# Fitting a minibinder to a DHH family phosphoesterase

How does a small helical protein hold on to a surface whose chemistry changes from one patch to the next? This site on a Corynebacterium DHH family phosphoesterase combines greasy helical side chains, a cluster of charges, and a glycine-rich loop that offers little but backbone. Each calls for a different partner.

The target sequence: MGADIQQINHNLFDAYSLDDMRLIGQVLAALRTEQSTHKSTRSNANIVIACVHHWMIEGHSRDAVESIADYVRGLYGVDLAVVLKEYSPETWTISLRSDSWDVVAVARKCGGGGHVHAAGMTLHGTEQEIIGSIMAAVAAAAETAKL

The starting binder, 79 residues long: SSMRRWIIEKIEKRLRYLYRLREVVRDNPEYYRIVETLIEDYESILEELRNNPDVDLPAAYEVKHAIDGKLRELARRLQ

Computed backbone of the complex, before any changes:
Amino acid sequence: MGADIQQINHNLFDAYSLDDMRLIGQVLAALRTEQSTHKSTRSNANIVIACVHHWMIEGHSRDAVESIADYVRGLYGVDLAVVLKEYSPETWTISLRSDSWDVVAVARKCGGGGHVHAAGMTLHGTEQEIIGSIMAAVAAAAETAKL
Amino acid sequence: SSMRRWIIEKIEKRLRYLYRLREVVRDNPEYYRIVETLIEDYESILEELRNNPDVDLPAAYEVKHAIDGKLRELARRLQ
């Protein structure tokens, strides 16, 4: 074998370029919030949305774009982090992350899947249209699946 | 699609590391079993990605990401 465990481990996960880090910084600086008003419990849910448009993605690694969900998941006071990634015009790869919610319930209402704390789906439309669809799925999942 | 290929390449990289790690830990039954389980999990989603054209790629990525979390935890324990 020759390689030890430390040699094997140091190649396991990627590093980002300076430009990739600048993209991540730009997306994080533009984070916005939505409130869930569809719960019977007085709209107490905080949802954070990160949006990465196709022109922002150009020239960057998919690894850097996909890493954004890890950064937003750790935000204090956030029930759901939503990352919108427009890899092609009006075609969005969506990441849902939560430490407390069953996000696969939301993703399945949009034709997606995943696991309880990290799920994804594909949606088509303008940014506003896909946000509307996601918020409707959140409301529907909250009524049936106890987010 | 480019996303399908990208996910497959990530899983293949993880499996290459795990196959090598399995040899390194072969005399430790606890770690060997953990490595075998991770291999089985990655191979299962890889088979689906290769053979099922209807797989939802964002969902498959999140399943891979969950397995990556377990691999990261194993790597930390082995340090």
């Amino acid at each position: 074998m020759g390689a030890d465990i430390q040699q094997i481990n140091h190649n396991l996960f990627d590093a980002y370029s300076l430009d990739d880090m600048r993209l991540i910084g730009q997306v994080l600086a533009a984070l916005r919030t939505e409130q869930s008003t569809h719960k019977s419990t007085r709209s107490n849910a905080n949802i954070v949305i990160a949006c990465v448009h196709h022109w922002m993605i150009e020239g960057h690694s998919r690894d850097a774009v996909e890493s954004i969900a890890d950064y937003v998941r750790g935000l204090y006071g956030v029930d759901l982090a939503v990352v919108l990634k427009e890899y092609s015009p009006e075609t969005w790869t969506i990441s849902l992350r939560s430490d407390s919610w069953d996000v696969v319930a939301v993703a399945r209402k949009c034709g997606g899947g995943g696991h309880v704390h990290a799920a994804g789906m594909t949606l088509h439309g303008t940014e506003q249209e896909i946000i509307g669809s996601i918020m409707a799925a959140v409301a529907a999942a909250a009524e049936t699946a106890k987010l | 699609s480019s996303m399908r290929r990208w996910i497959i390449e990530k899983i293949e990289k993880r499996l290459r590391y795990l196959y090598r790690l399995r040899e390194v830990v072969r005399d430790n039954p606890e770690y060997y079993r953990i490595v075998e389980t991770l291999i089985e999990d990655y191979e299962s989603i890889l088979e689906e990605l290769r053979n099922n054209p209807d797989v939802d790629l964002p969902a498959a990525y999140e399943v891979k990401h969950a397995i990556d979390g377990k691999l990261r935890e194993l790597a930390r324990r082995l340090q």

All structures here are computed, and every verdict on binding is a prediction from a modeled interface, not a measurement. Each step alters the current lead, initially the starting binder, and is compared with it. Substitutions always refer to the binder.

## Step 1: E62L

In the binder's third helix, Glu62 forms a salt bridge with target Arg97, hydrogen-bonds to Ser95, and touches Ala118 and Ala119. My guess is that E62L weakens binding. The model cannot place this variant reliably. Leucine supplies neither charge nor hydrogen bonds, so it probably leaves those polar target groups unsatisfied.

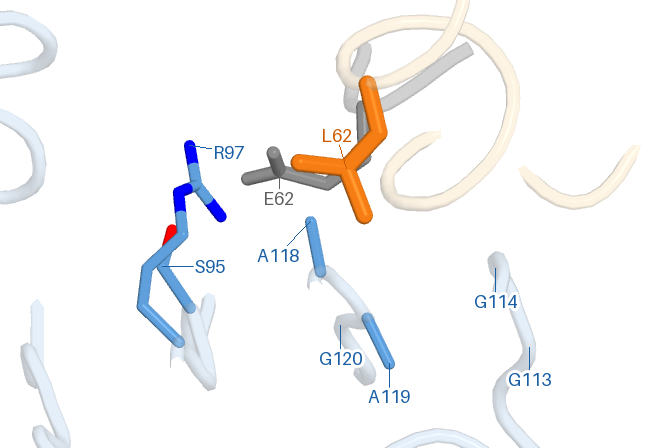
E62L near target Ser95, Arg97, Ala118 and Ala119, with the old side chain gray, the new one orange and target residues blue. Only one of the repeated predictions is pictured each time, with dashes for its possible hydrogen bonds; the discussion ignores those that don't recur across predictions.

## Step 2: V24I

Val24, in the binder's first helix, rests against target Met1 and Ile5. With V24I, the predicted affinity stays about where it was. Isoleucine reaches the same partners, so its extra carbon apparently adds little. Valine stays.

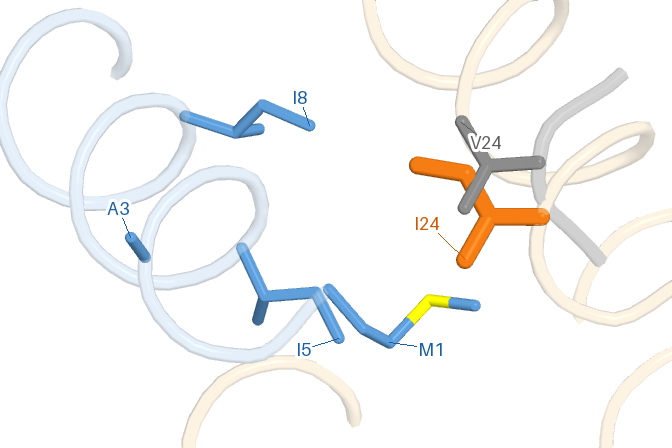
V24I beside target Met1, Ile5 and Ile8.

## Step 3: L78I

Near the binder's C-terminus, Leu78 touches target Ile5. Following L78I, the binder should bind about as tightly as the current lead. The greasy contact survives. Elsewhere, hydrogen bonds appear from binder Tyr17 to target Asn9 and from binder His65 to target Arg97, without earning the variant the lead.

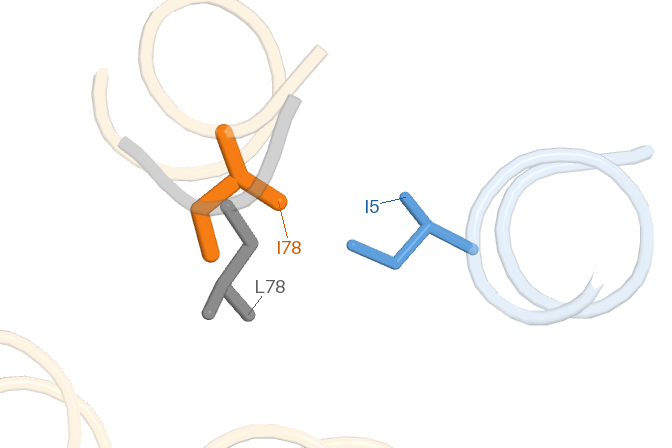
L78I next to target Ile5.

## Step 4: R20F/L71R

Binder Arg20, in the first helix, has no lasting target contact, while Leu71, in the third, leans on target Leu12. Computed for R20F/L71R: weaker binding, with no dependable docked arrangement. Putting a charge against a hydrophobic patch is a plausible cause, but the two substitutions cannot be judged separately.

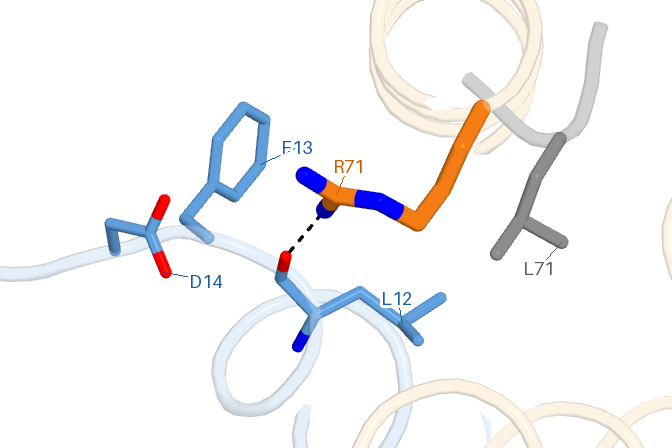
L71R near target Leu12, Phe13 and Asp14.

## Step 5: A59Q

Ala59, early in the binder's third helix, lies against Gly113 in the target's glycine-rich loop. With A59Q in place, the binder is predicted to underperform the current lead. Its position on the target becomes uncertain. Glycine allows a very close approach, which may leave too little room for glutamine.

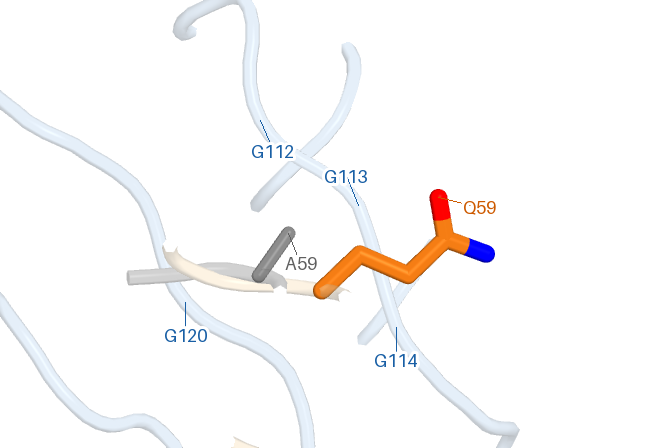
A59Q facing target Gly112, Gly113, Gly114 and Gly120.

## Step 6: M3Y/Y17F

In the binder's first helix, Met3 touches target Arg62, and Tyr17 touches target Ile8 and Leu12. My guess is that M3Y/Y17F strengthens binding, and this variant becomes the current lead.

Tyr3 keeps the Arg62 contact, reaches target Thr93 and hydrogen-bonds to target Glu66. Phe17 retains its position's hydrophobic partners and adds target Asp4, while binder His65 gains a hydrogen bond to target Arg97. A ring with a hydroxyl seems suited to the charged patch, and a plain ring to the greasy one, though neither can claim the gain alone.

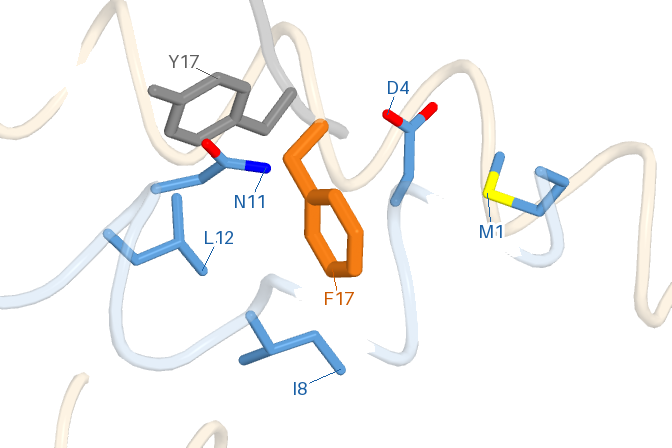
Y17F among target Asp4, Ile8 and Leu12.

## Step 7: A59F

Binder Ala59 still sits against target Gly113. With A59F, the predicted affinity falls sharply, and the model finds no convincing complex. Since both a polar and an aromatic replacement fare badly, size is the likely problem.

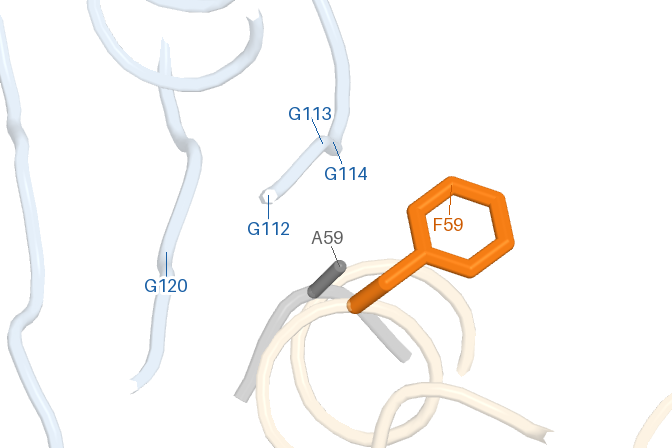
A59F beside target Gly112, Gly113 and Gly114.

## Step 8: Y3S/P58N

Binder Tyr3 contacts target Arg62, Glu66 and Thr93, while Pro58, near the start of the third helix, meets target Thr93, Gly120 and Met121. Following Y3S/P58N, the binder is expected to bind less tightly. No trustworthy placement emerges. Serine gives up the ring's reach, and asparagine brings an amide to a largely nonpolar spot; either could be responsible.

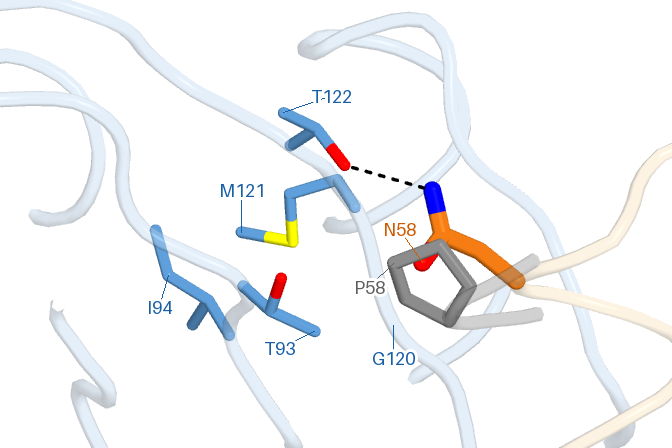
P58N near target Thr93, Gly120 and Met121.

## Step 9: V63Y

Val63, in the binder's third helix, touches target Gly114. Computed for V63Y: essentially unaltered binding. Tyrosine keeps that contact and hydrogen-bonds to the glycine's backbone. This position evidently has room for a ring, but the new bond may only replace one to water. Valine remains.

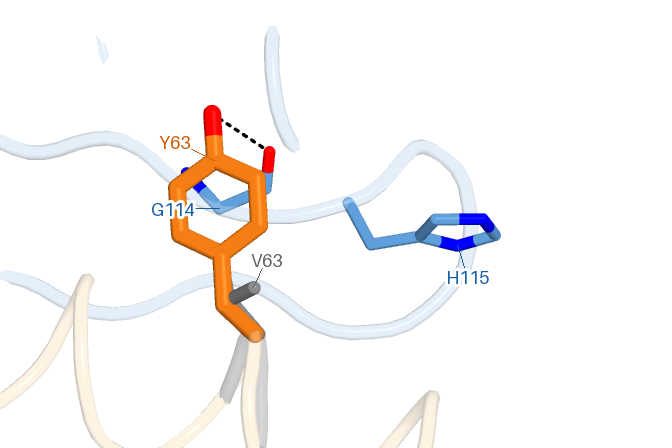
V63Y alongside target Gly114 and His115.

## Step 10: R72K

Further along that helix, binder Arg72 lies against target Phe13. With R72K in place, the binder appears in the model to match the current lead. Lysine preserves the contact, perhaps through its similar hydrocarbon stem, while binder His65 loses its hydrogen bond to target Arg97. The lead is unchanged.

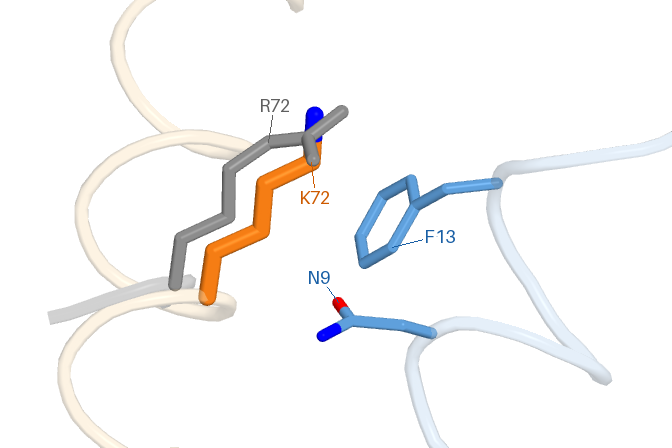
R72K near target Asn9 and Phe13.

## Step 11: P58A

Binder Pro58 nestles against the target strands at Thr93, Gly120 and Met121. My guess is that P58A strengthens binding greatly, and it is carried forward.

Alanine keeps the same partners, and the new contacts appear elsewhere. Binder Asp56, in the preceding loop, now touches target Met121 and hydrogen-bonds to the backbone of Thr122, while binder Tyr3 reaches target Tyr87. Removing the proline ring may let this end of the binder settle more snugly against the strands.

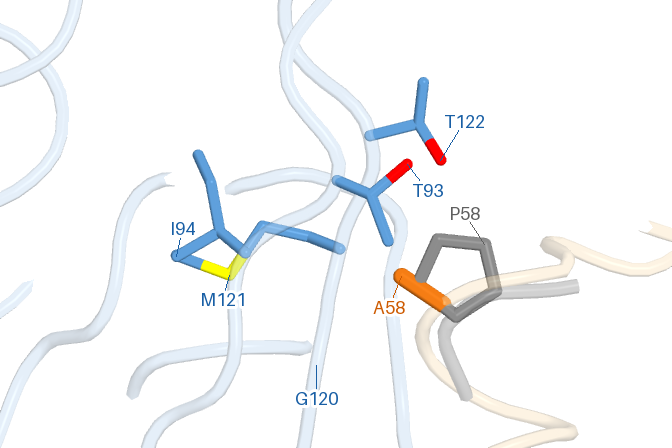
P58A against target Thr93, Gly120, Met121 and Thr122.

## Step 12: E62Y

Binder Glu62 still pairs with target Arg97 and Ser95, though it also sits near the like charge of target Glu66. With E62Y, the computed affinity drops steeply, and the binding geometry is left unresolved. Any relief from repulsion seems outweighed. Tyrosine can hydrogen-bond, but like leucine it lacks the charge to pair with arginine.

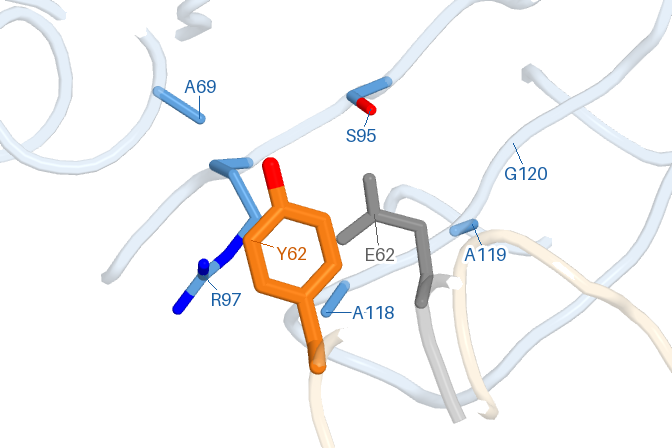
E62Y near target Ser95, Arg97, Ala118 and Ala119.

## Step 13: R72E

This substitution reverses the charge of binder Arg72, the neighbor of target Phe13. Following R72E, the binder should hold on about as tightly as the current lead, which stays.

Glutamate touches both Phe13 and Leu12 of the target. Binder Arg14 and Asp68 lose contact with Phe13, while binder Asp56 adds contact with target Thr122. Charge seems to matter little at position 72.

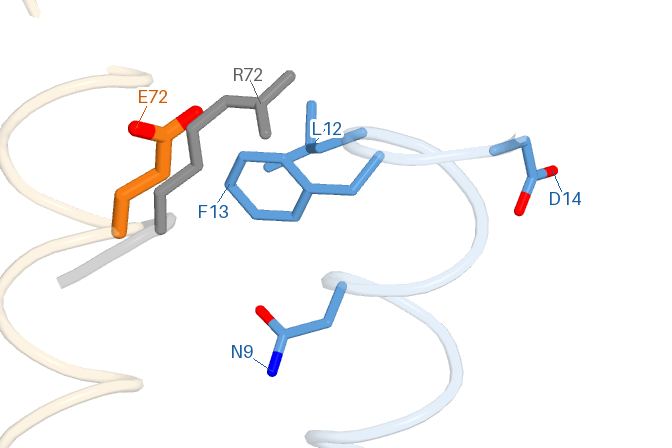
R72E beside target Leu12, Phe13 and Asp14.

## Step 14: L21Q

Leu21, in the binder's first helix, touches target Ile5. Computed for L21Q: roughly unaltered binding, so leucine stays. Glutamine makes no persistent target contact, although binder Lys13 now brushes target Asn11 and binder Asp56 rests against target Thr122. The leucine contact may be peripheral, or these small gains may offset its loss.

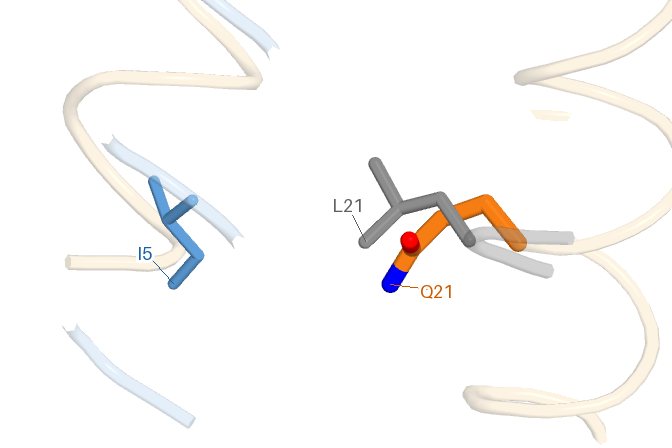
L21Q near target Ile5.

## Step 15: W6L/A58L

In the binder's first helix, Trp6 spreads across target Arg62, Asp63 and Glu66; binder Ala58 meets target Thr93, Gly120 and Met121. With W6L/A58L in place, the binder is predicted to fall far behind the current lead. The model settles on no credible arrangement. Losing tryptophan's broad face could hurt, as could crowding position 58, and the pair does not reveal which matters more.

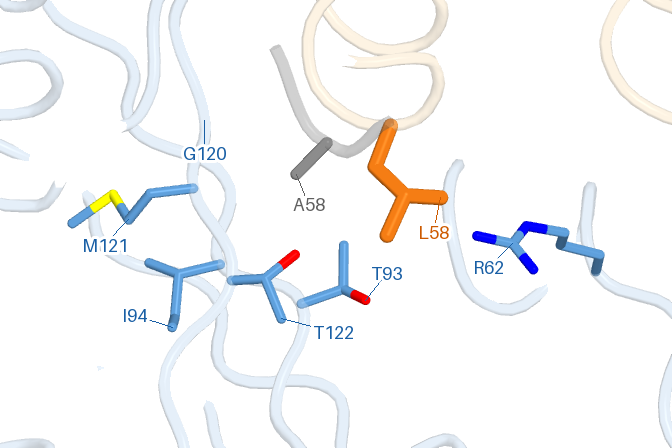
A58L near target Thr93, Gly120 and Met121.

## Step 16: A66V

Ala66, midway along the binder's third helix, touches target His115. My guess is that A66V strengthens binding, and it becomes the current lead.

Valine keeps the same partner, and binder His65 loses its hydrogen bond to target Asp70, so the contacts alone do not explain the gain. The added methyl groups may cover the histidine ring more fully.

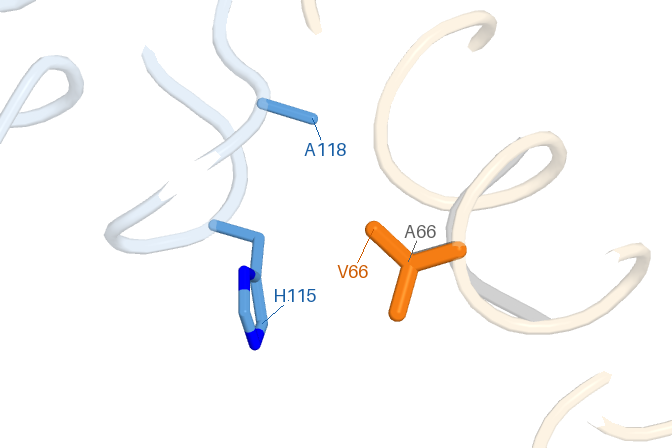
A66V next to target His115 and Ala118.

## Step 17: R72K

Binder Arg72 still touches target Phe13, now in a lead that also carries Ala58 and Val66. With R72K, the predicted affinity again holds about level. Lysine maintains the contact, consistent with a position that accepts various long side chains. Arginine is retained.

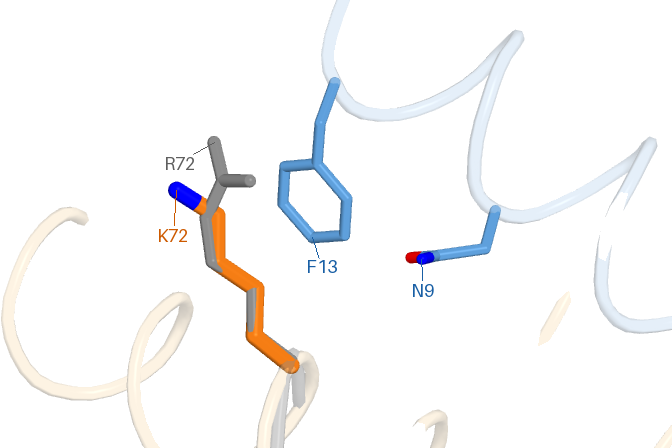
R72K with target Asn9 and Phe13.

## What this target wants from a binder

The best design carries M3Y/Y17F/P58A/A66V. It has a confidently modeled interface and is predicted to bind far more tightly than the starting binder.

Its sequence: SSYRRWIIEKIEKRLRFLYRLREVVRDNPEYYRIVETLIEDYESILEELRNNPDVDLAAAYEVKHVIDGKLRELARRLQ

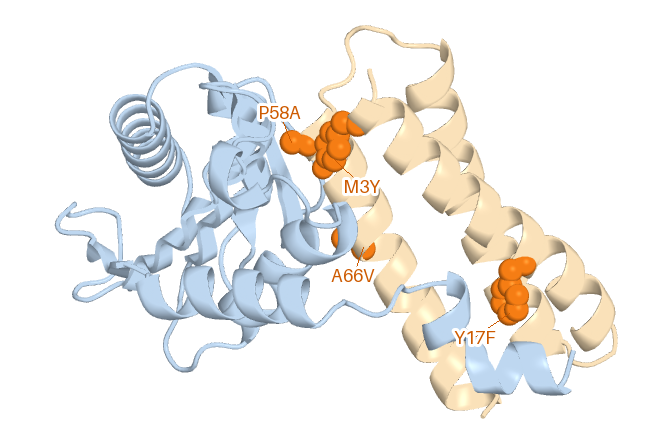
The final complex, with the target pale blue, the binder pale orange, and side chains that differ from the start as orange spheres.

Against the target's strands and glycine-rich loop, the predictions favor small side chains: alanine at binder positions 58 and 59, with neighboring Asp56 hydrogen-bonding to target Thr122. They also favor glutamate at 62, paired with target Arg97 and Ser95, and the modest extra bulk of valine at 66, against target His115.

The favored design sets binder Tyr3 and Trp6 against the charged helix bearing target Arg62 and Glu66. Binder Phe17 and Leu71 cover the hydrophobic patch around target Ile8, Leu12 and Phe13. These choices are less certain individually, because each position changed only alongside another. Binder Lys10, which forms a salt bridge with target Asp63, was never varied.

Binder positions 21, 24, 63, 72 and 78 accept the replacements tried with little predicted effect. The predictions argue most clearly against enlarging position 59 or replacing the acid at 62 with an uncharged side chain, and more tentatively against bulk at 58.